# Substitutions in a minibinder against enamine deaminase RidA

The target was enamine deaminase RidA from Alphaproteobacteria.

Target sequence: MAIKFHNPKSVALAGKYSLGAEVAPDARLLYVSGQVGVDSKGKLGAGIEKQVELTWKNIGQVLKSAGMGYKDIVKITGFITDARYMTAYREVRGRFIGEPYPASTLVVVSGLADPGMMVEIEVVAAK

Starting binder sequence: GKLEKLYKFFKTFLAGKKLIVKDGKLWIYVEPDPDEEELDEDFEEWYVEELIETFKDKYGISAKYEMEKGKNKKGQTVLVFIVELV

Predicted starting complex, target first:
Amino acid sequence: MAIKFHNPKSVALAGKYSLGAEVAPDARLLYVSGQVGVDSKGKLGAGIEKQVELTWKNIGQVLKSAGMGYKDIVKITGFITDARYMTAYREVRGRFIGEPYPASTLVVVSGLADPGMMVEIEVVAAK
Amino acid sequence: GKLEKLYKFFKTFLAGKKLIVKDGKLWIYVEPDPDEEELDEDFEEWYVEELIETFKDKYGISAKYEMEKGKNKKGQTVLVFIVELV
Repeated sequence: MAIKFHNPKSVALAGKYSLGAEVAPDARLLYVSGQVGVDSKGKLGAGIEKQVELTWKNIGQVLKSAGMGYKDIVKITGFITDARYMTAYREVRGRFIGEPYPASTLVVVSGLADPGMMVEIEVVAAK
Repeated sequence: GKLEKLYKFFKTFLAGKKLIVKDGKLWIYVEPDPDEEELDEDFEEWYVEELIETFKDKYGISAKYEMEKGKNKKGQTVLVFIVELV
């Protein structure tokens, strides 16, 4: 197996993520650049739910091009521009990410590359 | 049973899509979002294939699918996936 997940009971875990994701030495790695909520024409989605959805679809296209899928993601790093987006971020993510859950970081930042961008997500995948 | 597992699994990842169990198969209806002009048909098919493979990895249960195209009231292409346990 390319990925081993670590969730020691001595560390609190209160969500849909793993505390650690260990990649086998012989797995190939894919680093996906941070994606934002734009469609194929580069137009920002209207609102946080659409932007998170477009972000994940864009990640999916990169995974597909590498012969990988969402199940191969080992680490997610998310950036949202407002803490009030957290519910939409988690709900929409759940449409793409299931068990076993990857390692995950989510931070609230003051802004992204453009003022209309509400979310940016980068991932690492391994297969 | 296995068909109920298939339905619940796909419903998790395709929340907001119309999923129907009939004739021993799972029917999945995919339409463009209200602000979307057309589906990315290749991506939607790839995603269903990805979910079938993930389902097999998780439960050890194989499935196959057929895809049909239709039109909605706006004249947009819609996709119907018919998923069957192997």

None of these binders was made or assayed, so all structures and binding effects are predictions.

## D33->Y

Adding D33->Y to the starting binder was predicted to weaken binding. In a binder loop, D33 had formed a salt bridge with target K50 while lying near the like charge of target E53. Tyrosine packed against E53 and hydrogen-bonded to it, but gave up the bridge, which probably mattered more. The starting design was retained.

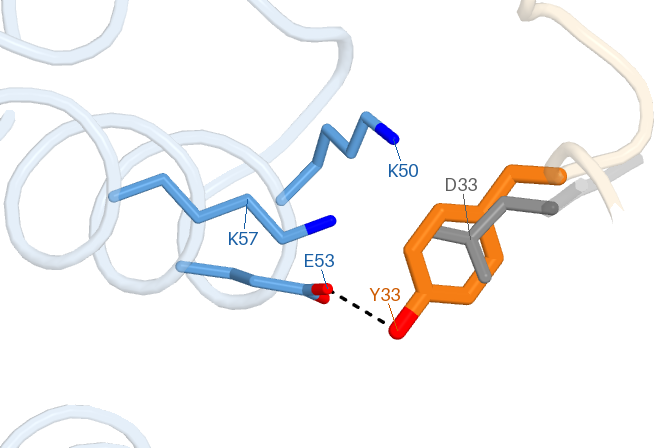
D33->Y, with the old side chain in gray, the new one in orange, and target K50, E53 and K57 in blue. Dashes in these pictures mark polar contacts in a single prediction; the description keeps to bonds found in a majority of the models.

## Y47->F

Mutant Y47->F showed a computed gain in affinity. On binder helix 2, Y47 had rested against target Y70 and hydrogen-bonded to the backbone of target R95. Phenylalanine lost that bond but packed against both Y70 and target F96, while binder E50 eased away from target G69. This aromatic patch seemed to prefer a ring without a hydroxyl. The mutant became the best design so far.

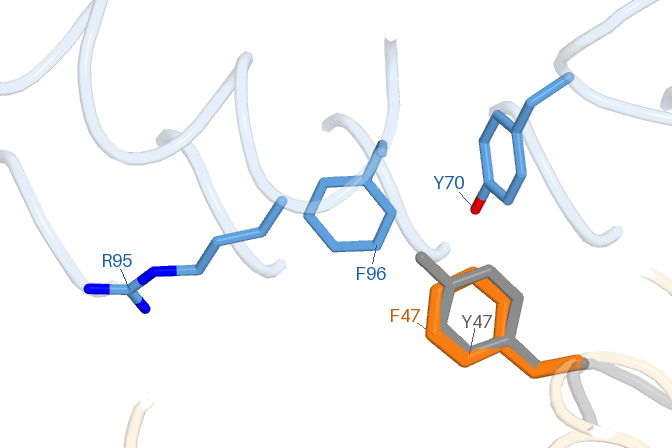
Y47->F beside target Y70, R95 and F96.

## F43->Y

The model suggested that F43->Y left affinity higher than before. On binder helix 2, F43 had lain against target K57, G60 and Q61. Tyrosine kept the K57 and Q61 packing and exchanged the G60 contact for a hydrogen bond to target Y70, the likely source of the gain. Y43 was carried forward with F47.

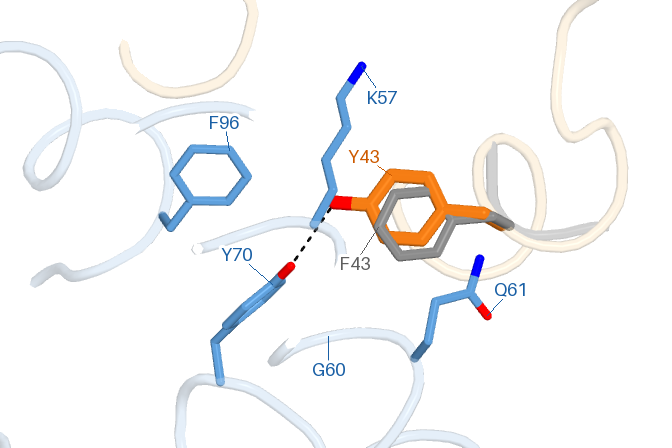
F43->Y among target K57, G60, Q61, Y70 and F96.

## F13->I, D33->Q and E53->D

Together, F13->I, D33->Q and E53->D were expected to make binding far weaker. On binder helix 1, F13 had covered target R95, F96 and G98, whereas isoleucine reached only R95. Binder Q33 lost the salt bridge to target K50, and shortening binder E53 on helix 2 broke its bridge to target K71. This mutant alone could not apportion the loss, and it was discarded.

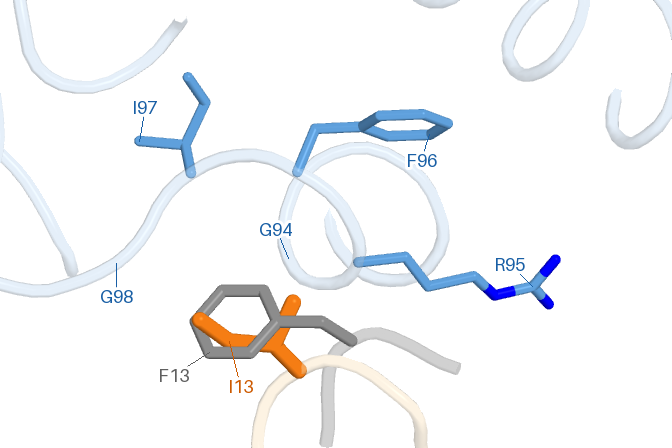
F13->I beside target R95, F96 and G98.

## Y43->F, E50->Q and G70->E

The mutant combining Y43->F, E50->Q and G70->E showed a predicted loss in affinity. Binder F43 regained target G60 but lost the hydrogen bond to target Y70. Binder position 50, on helix 2, only grazed the target either way, and binder position 70, on strand 3, made no lasting contact. The missing hydroxyl fitted the earlier result at position 43, although the other substitutions may have contributed. None was kept.

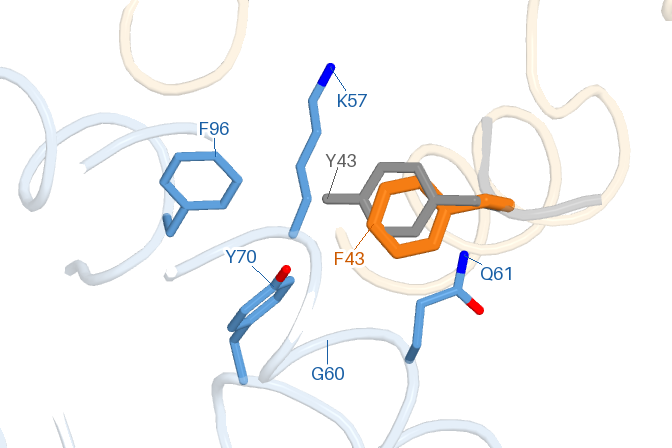
Y43->F among target K57, G60, Q61, Y70 and F96.

## K58->R

In the model, K58->R left affinity about where it was. On binder helix 2, K58 had only brushed target E99. Arginine packed against that residue and hydrogen-bonded to its backbone, but the added contacts brought no evident benefit. K58 stayed.

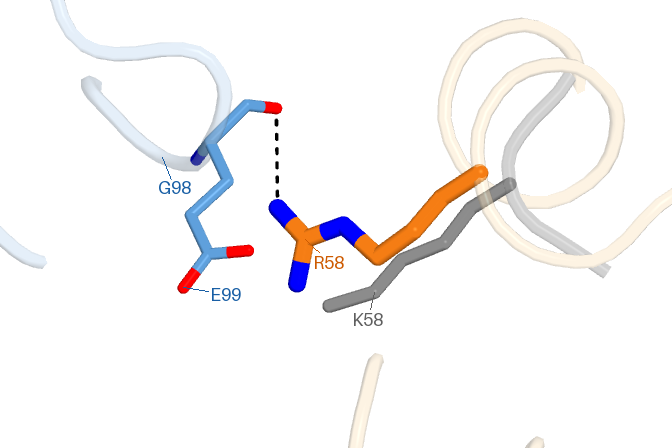
K58->R near target G98 and E99.

## E50->D

Introducing E50->D was predicted to make little difference to binding. Binder E50 had skimmed target G69, Y70 and K71. The shorter aspartate kept the charge, settled against G69 and hydrogen-bonded to the Y70 backbone. These closer contacts did not explain the unchanged result, and E50 was retained.

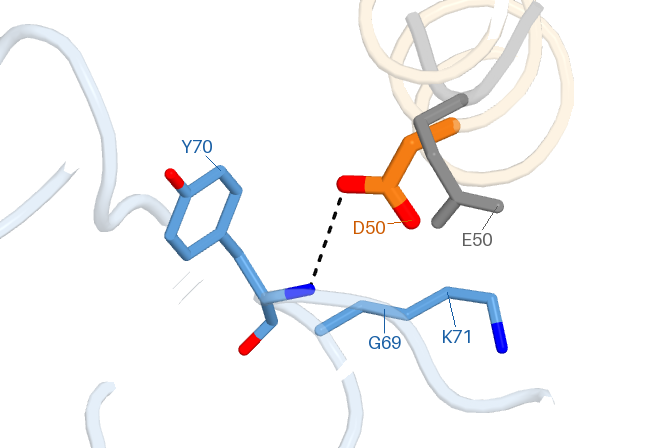
E50->D beside target G69, Y70 and K71.

## F13->W

Mutant F13->W showed a large computed loss in affinity. Tryptophan preserved binder F13's contacts with target R95, F96 and G98 and added target I97, so the contacts alone did not account for the drop. The bulkier ring may have fitted poorly where the target helix gives way to a loop. F13 stayed.

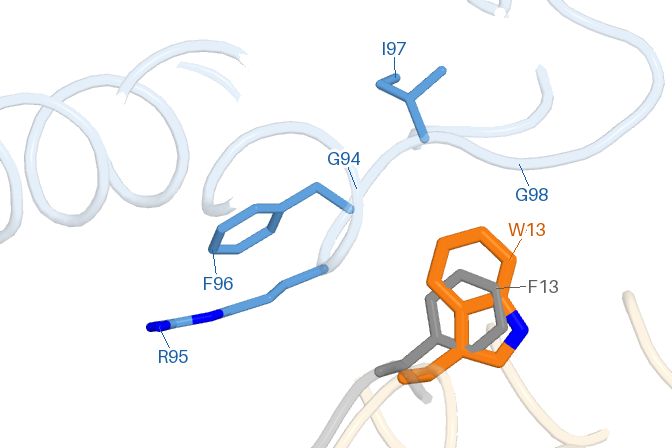
F13->W against target G94 through G98.

## D57->E

The model indicated that D57->E left affinity essentially unchanged. On binder helix 2, D57 had made only glancing contact with target K71. Glutamate reached far enough to pack against it, but carrying the same charge on a longer side chain apparently added little. The substitution was not kept.

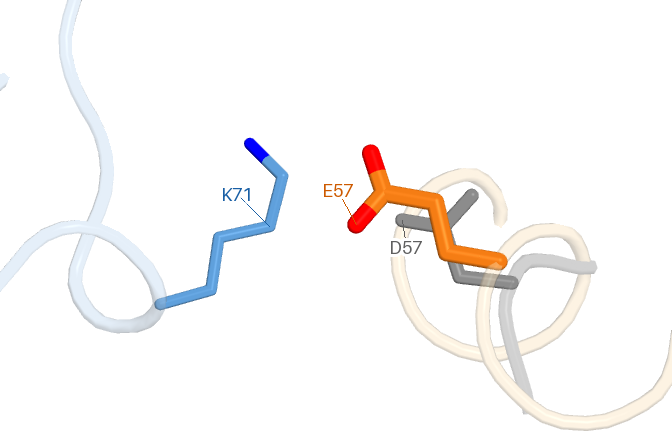
D57->E next to target K71.

## E36->L, D40->Q and W46->T

Adding E36->L, D40->Q and W46->T was expected to weaken binding greatly. In the binder loop, E36 had grazed target K50 and K57, and D40 had hydrogen-bonded to target Q61. On binder helix 2, W46 had spread across target G60, K64, G69 and Y70.

The mutant could not be placed reliably on the target, so its contacts were unknown. Glycines leave backbone exposed for a broad ring to cover, making the loss of tryptophan a plausible cause, but no mutant isolated it. All three substitutions were dropped.

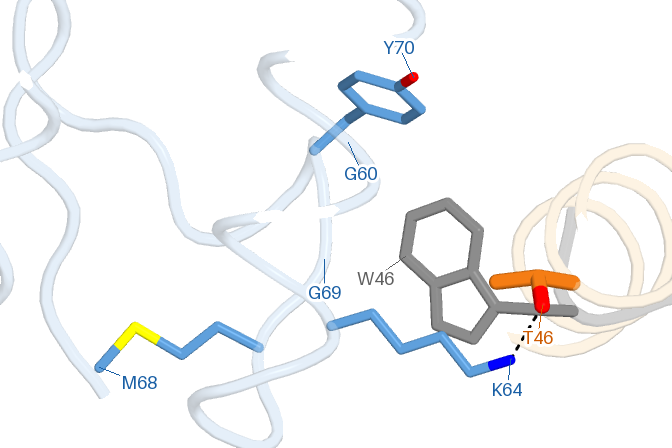
W46->T with target G60, K64, M68, G69 and Y70.

## F13->I

Evaluated alone, F13->I gave a large predicted loss in affinity. Binder I13 again touched target R95 but lost target F96 and G98. This substitution could therefore have accounted for much of the loss in the earlier triple mutant containing it. With tryptophan also disfavored, the site seemed to need phenylalanine's particular size and flat shape. F13 remained.

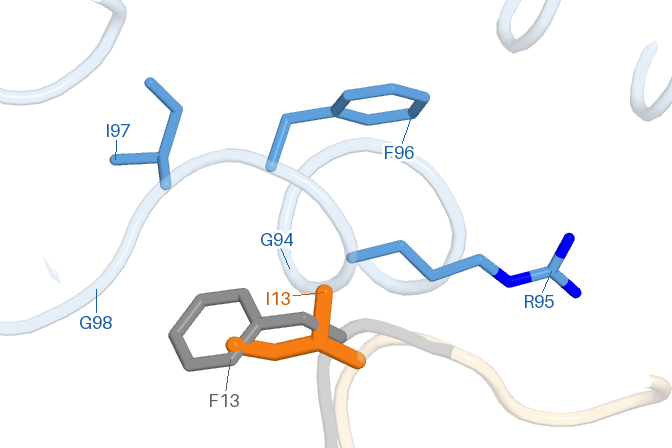
F13->I against target G94 through G98.

## F47->Y

The model suggested that the reversion F47->Y left affinity lower than before. Binder Y47 recovered its hydrogen bond to the target R95 backbone and lost its packing with target F96. Binder E50 gained contacts with target G69 and K71, including a backbone hydrogen bond, while binder E53 lost its salt bridge to K71. Aromatic packing again appeared more valuable than the hydroxyl's bond, and F47 was kept.

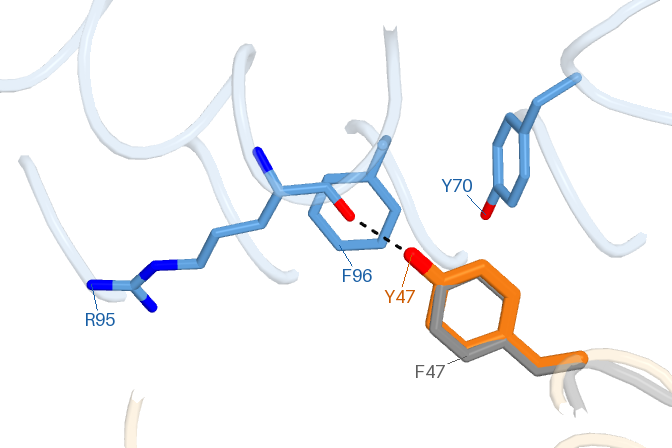
F47->Y beside target Y70, R95 and F96.

## G1->S, V30->L and T54->S

Introducing G1->S, V30->L and T54->S was predicted to tighten binding. Binder positions 1, at the N-terminus, and 30, on strand 2, had no persistent target contact before or after. Position 54, on helix 2, only brushed target K71 with either side chain. The contacts did not explain the gain, and no single substitution could be credited. All three joined Y43 and F47 in the best design so far.

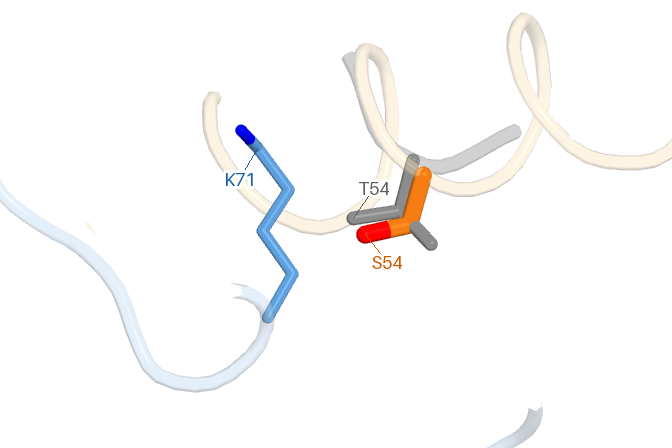
T54->S near target K71.

## F13->W on the updated binder

On this background, F13->W produced a large computed loss in affinity. Binder W13 once more added target I97 to its contacts, but this time binder F47 also lost its packing with target F96. Crowding around F96, which both binder positions had contacted, was a possible explanation. The mutant was set aside.

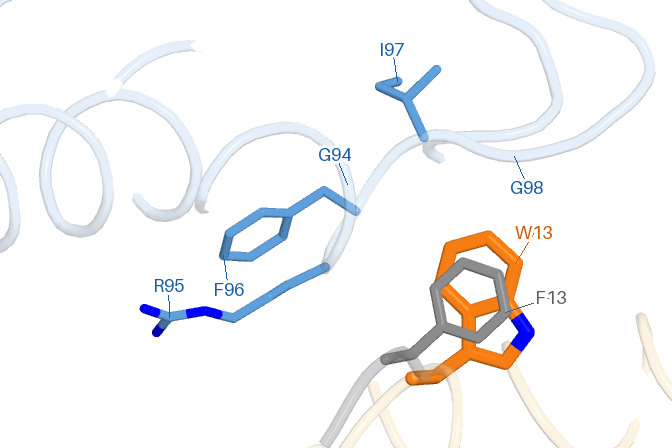
F13->W beside target R95, F96, I97 and G98.

## E50->M, E53->L and D57->G

According to the model, E50->M, E53->L and D57->G left affinity far lower. All three acidic residues on binder helix 2 had been near target K71, with E53 packed against it. Afterward, L53 and G57 made no stable contact, and M50 only grazed target G69. Removing negative charge around the lysine may have been costly, and glycine may have destabilized the helix, but these effects were not separated. None was carried forward.

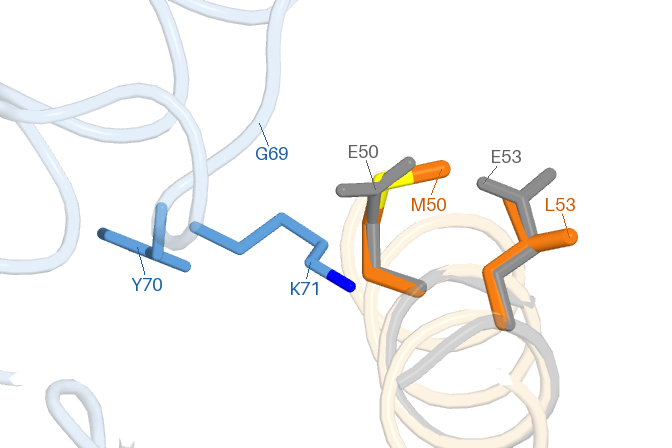
E50->M and E53->L near target G69, Y70 and K71.

## E50->Q

Adding E50->Q was expected to leave binding about the same. Binder Q50 still skimmed target G69 and Y70 but no longer brushed target K71. The charge at this position appeared dispensable by itself, and the substitution was not adopted.

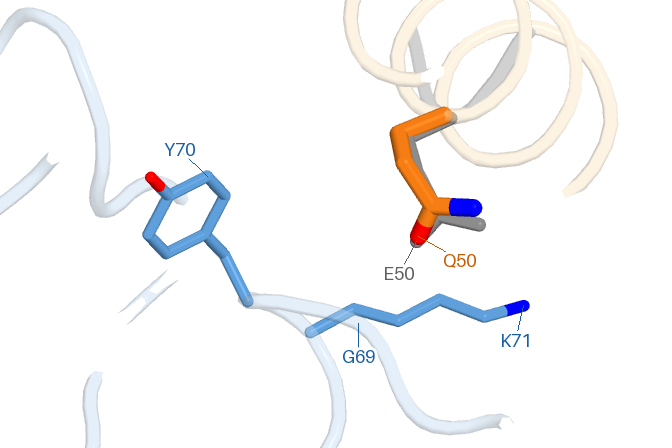
E50->Q beside target G69, Y70 and K71.

## The final design and what the predictions favored

The best design overall carried G1->S, V30->L, F43->Y, Y47->F and T54->S. It was predicted to bind far better than the starting binder, with a confidently modelled interface.

Final binder sequence: SKLEKLYKFFKTFLAGKKLIVKDGKLWIYLEPDPDEEELDEDYEEWFVEELIESFKDKYGISAKYEMEKGKNKKGQTVLVFIVELV

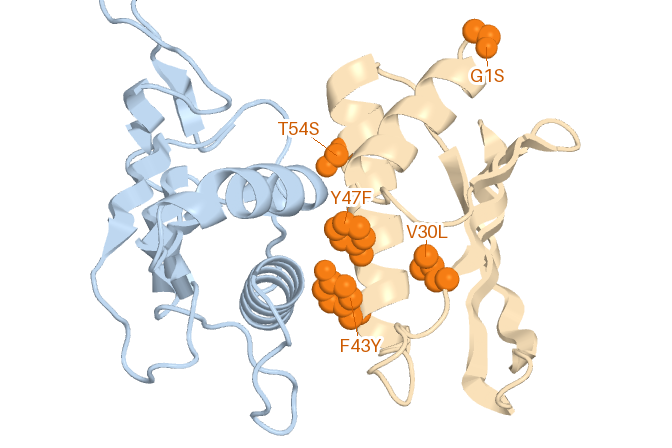
The final complex, with the target in pale blue, the binder in pale orange and side chains that differ from the start as orange spheres.

The predictions favored an aromatic binder face with each ring matched to its site. Phenylalanine suited position 13, against target R95, F96 and G98, and position 47, against target Y70 and F96. Tyrosine suited position 43, where it could hydrogen-bond to target Y70. Binder W46 covered the patch around target G60 and G69, though its contribution was never isolated.

Around these rings, the favored design paired binder D33 and D35 with target K50, binder E37 with target K41, binder D40 with target Q61, and binder K58 with target E99. It also kept acidic side chains near target K71. Conservative substitutions at binder positions 50, 57 and 58 made little predicted difference. The predictions argued against isoleucine or tryptophan at 13, a hydroxyl at 47, trading away the D33 salt bridge, replacing E36, D40 and W46 together, and stripping the acidic cluster from helix 2.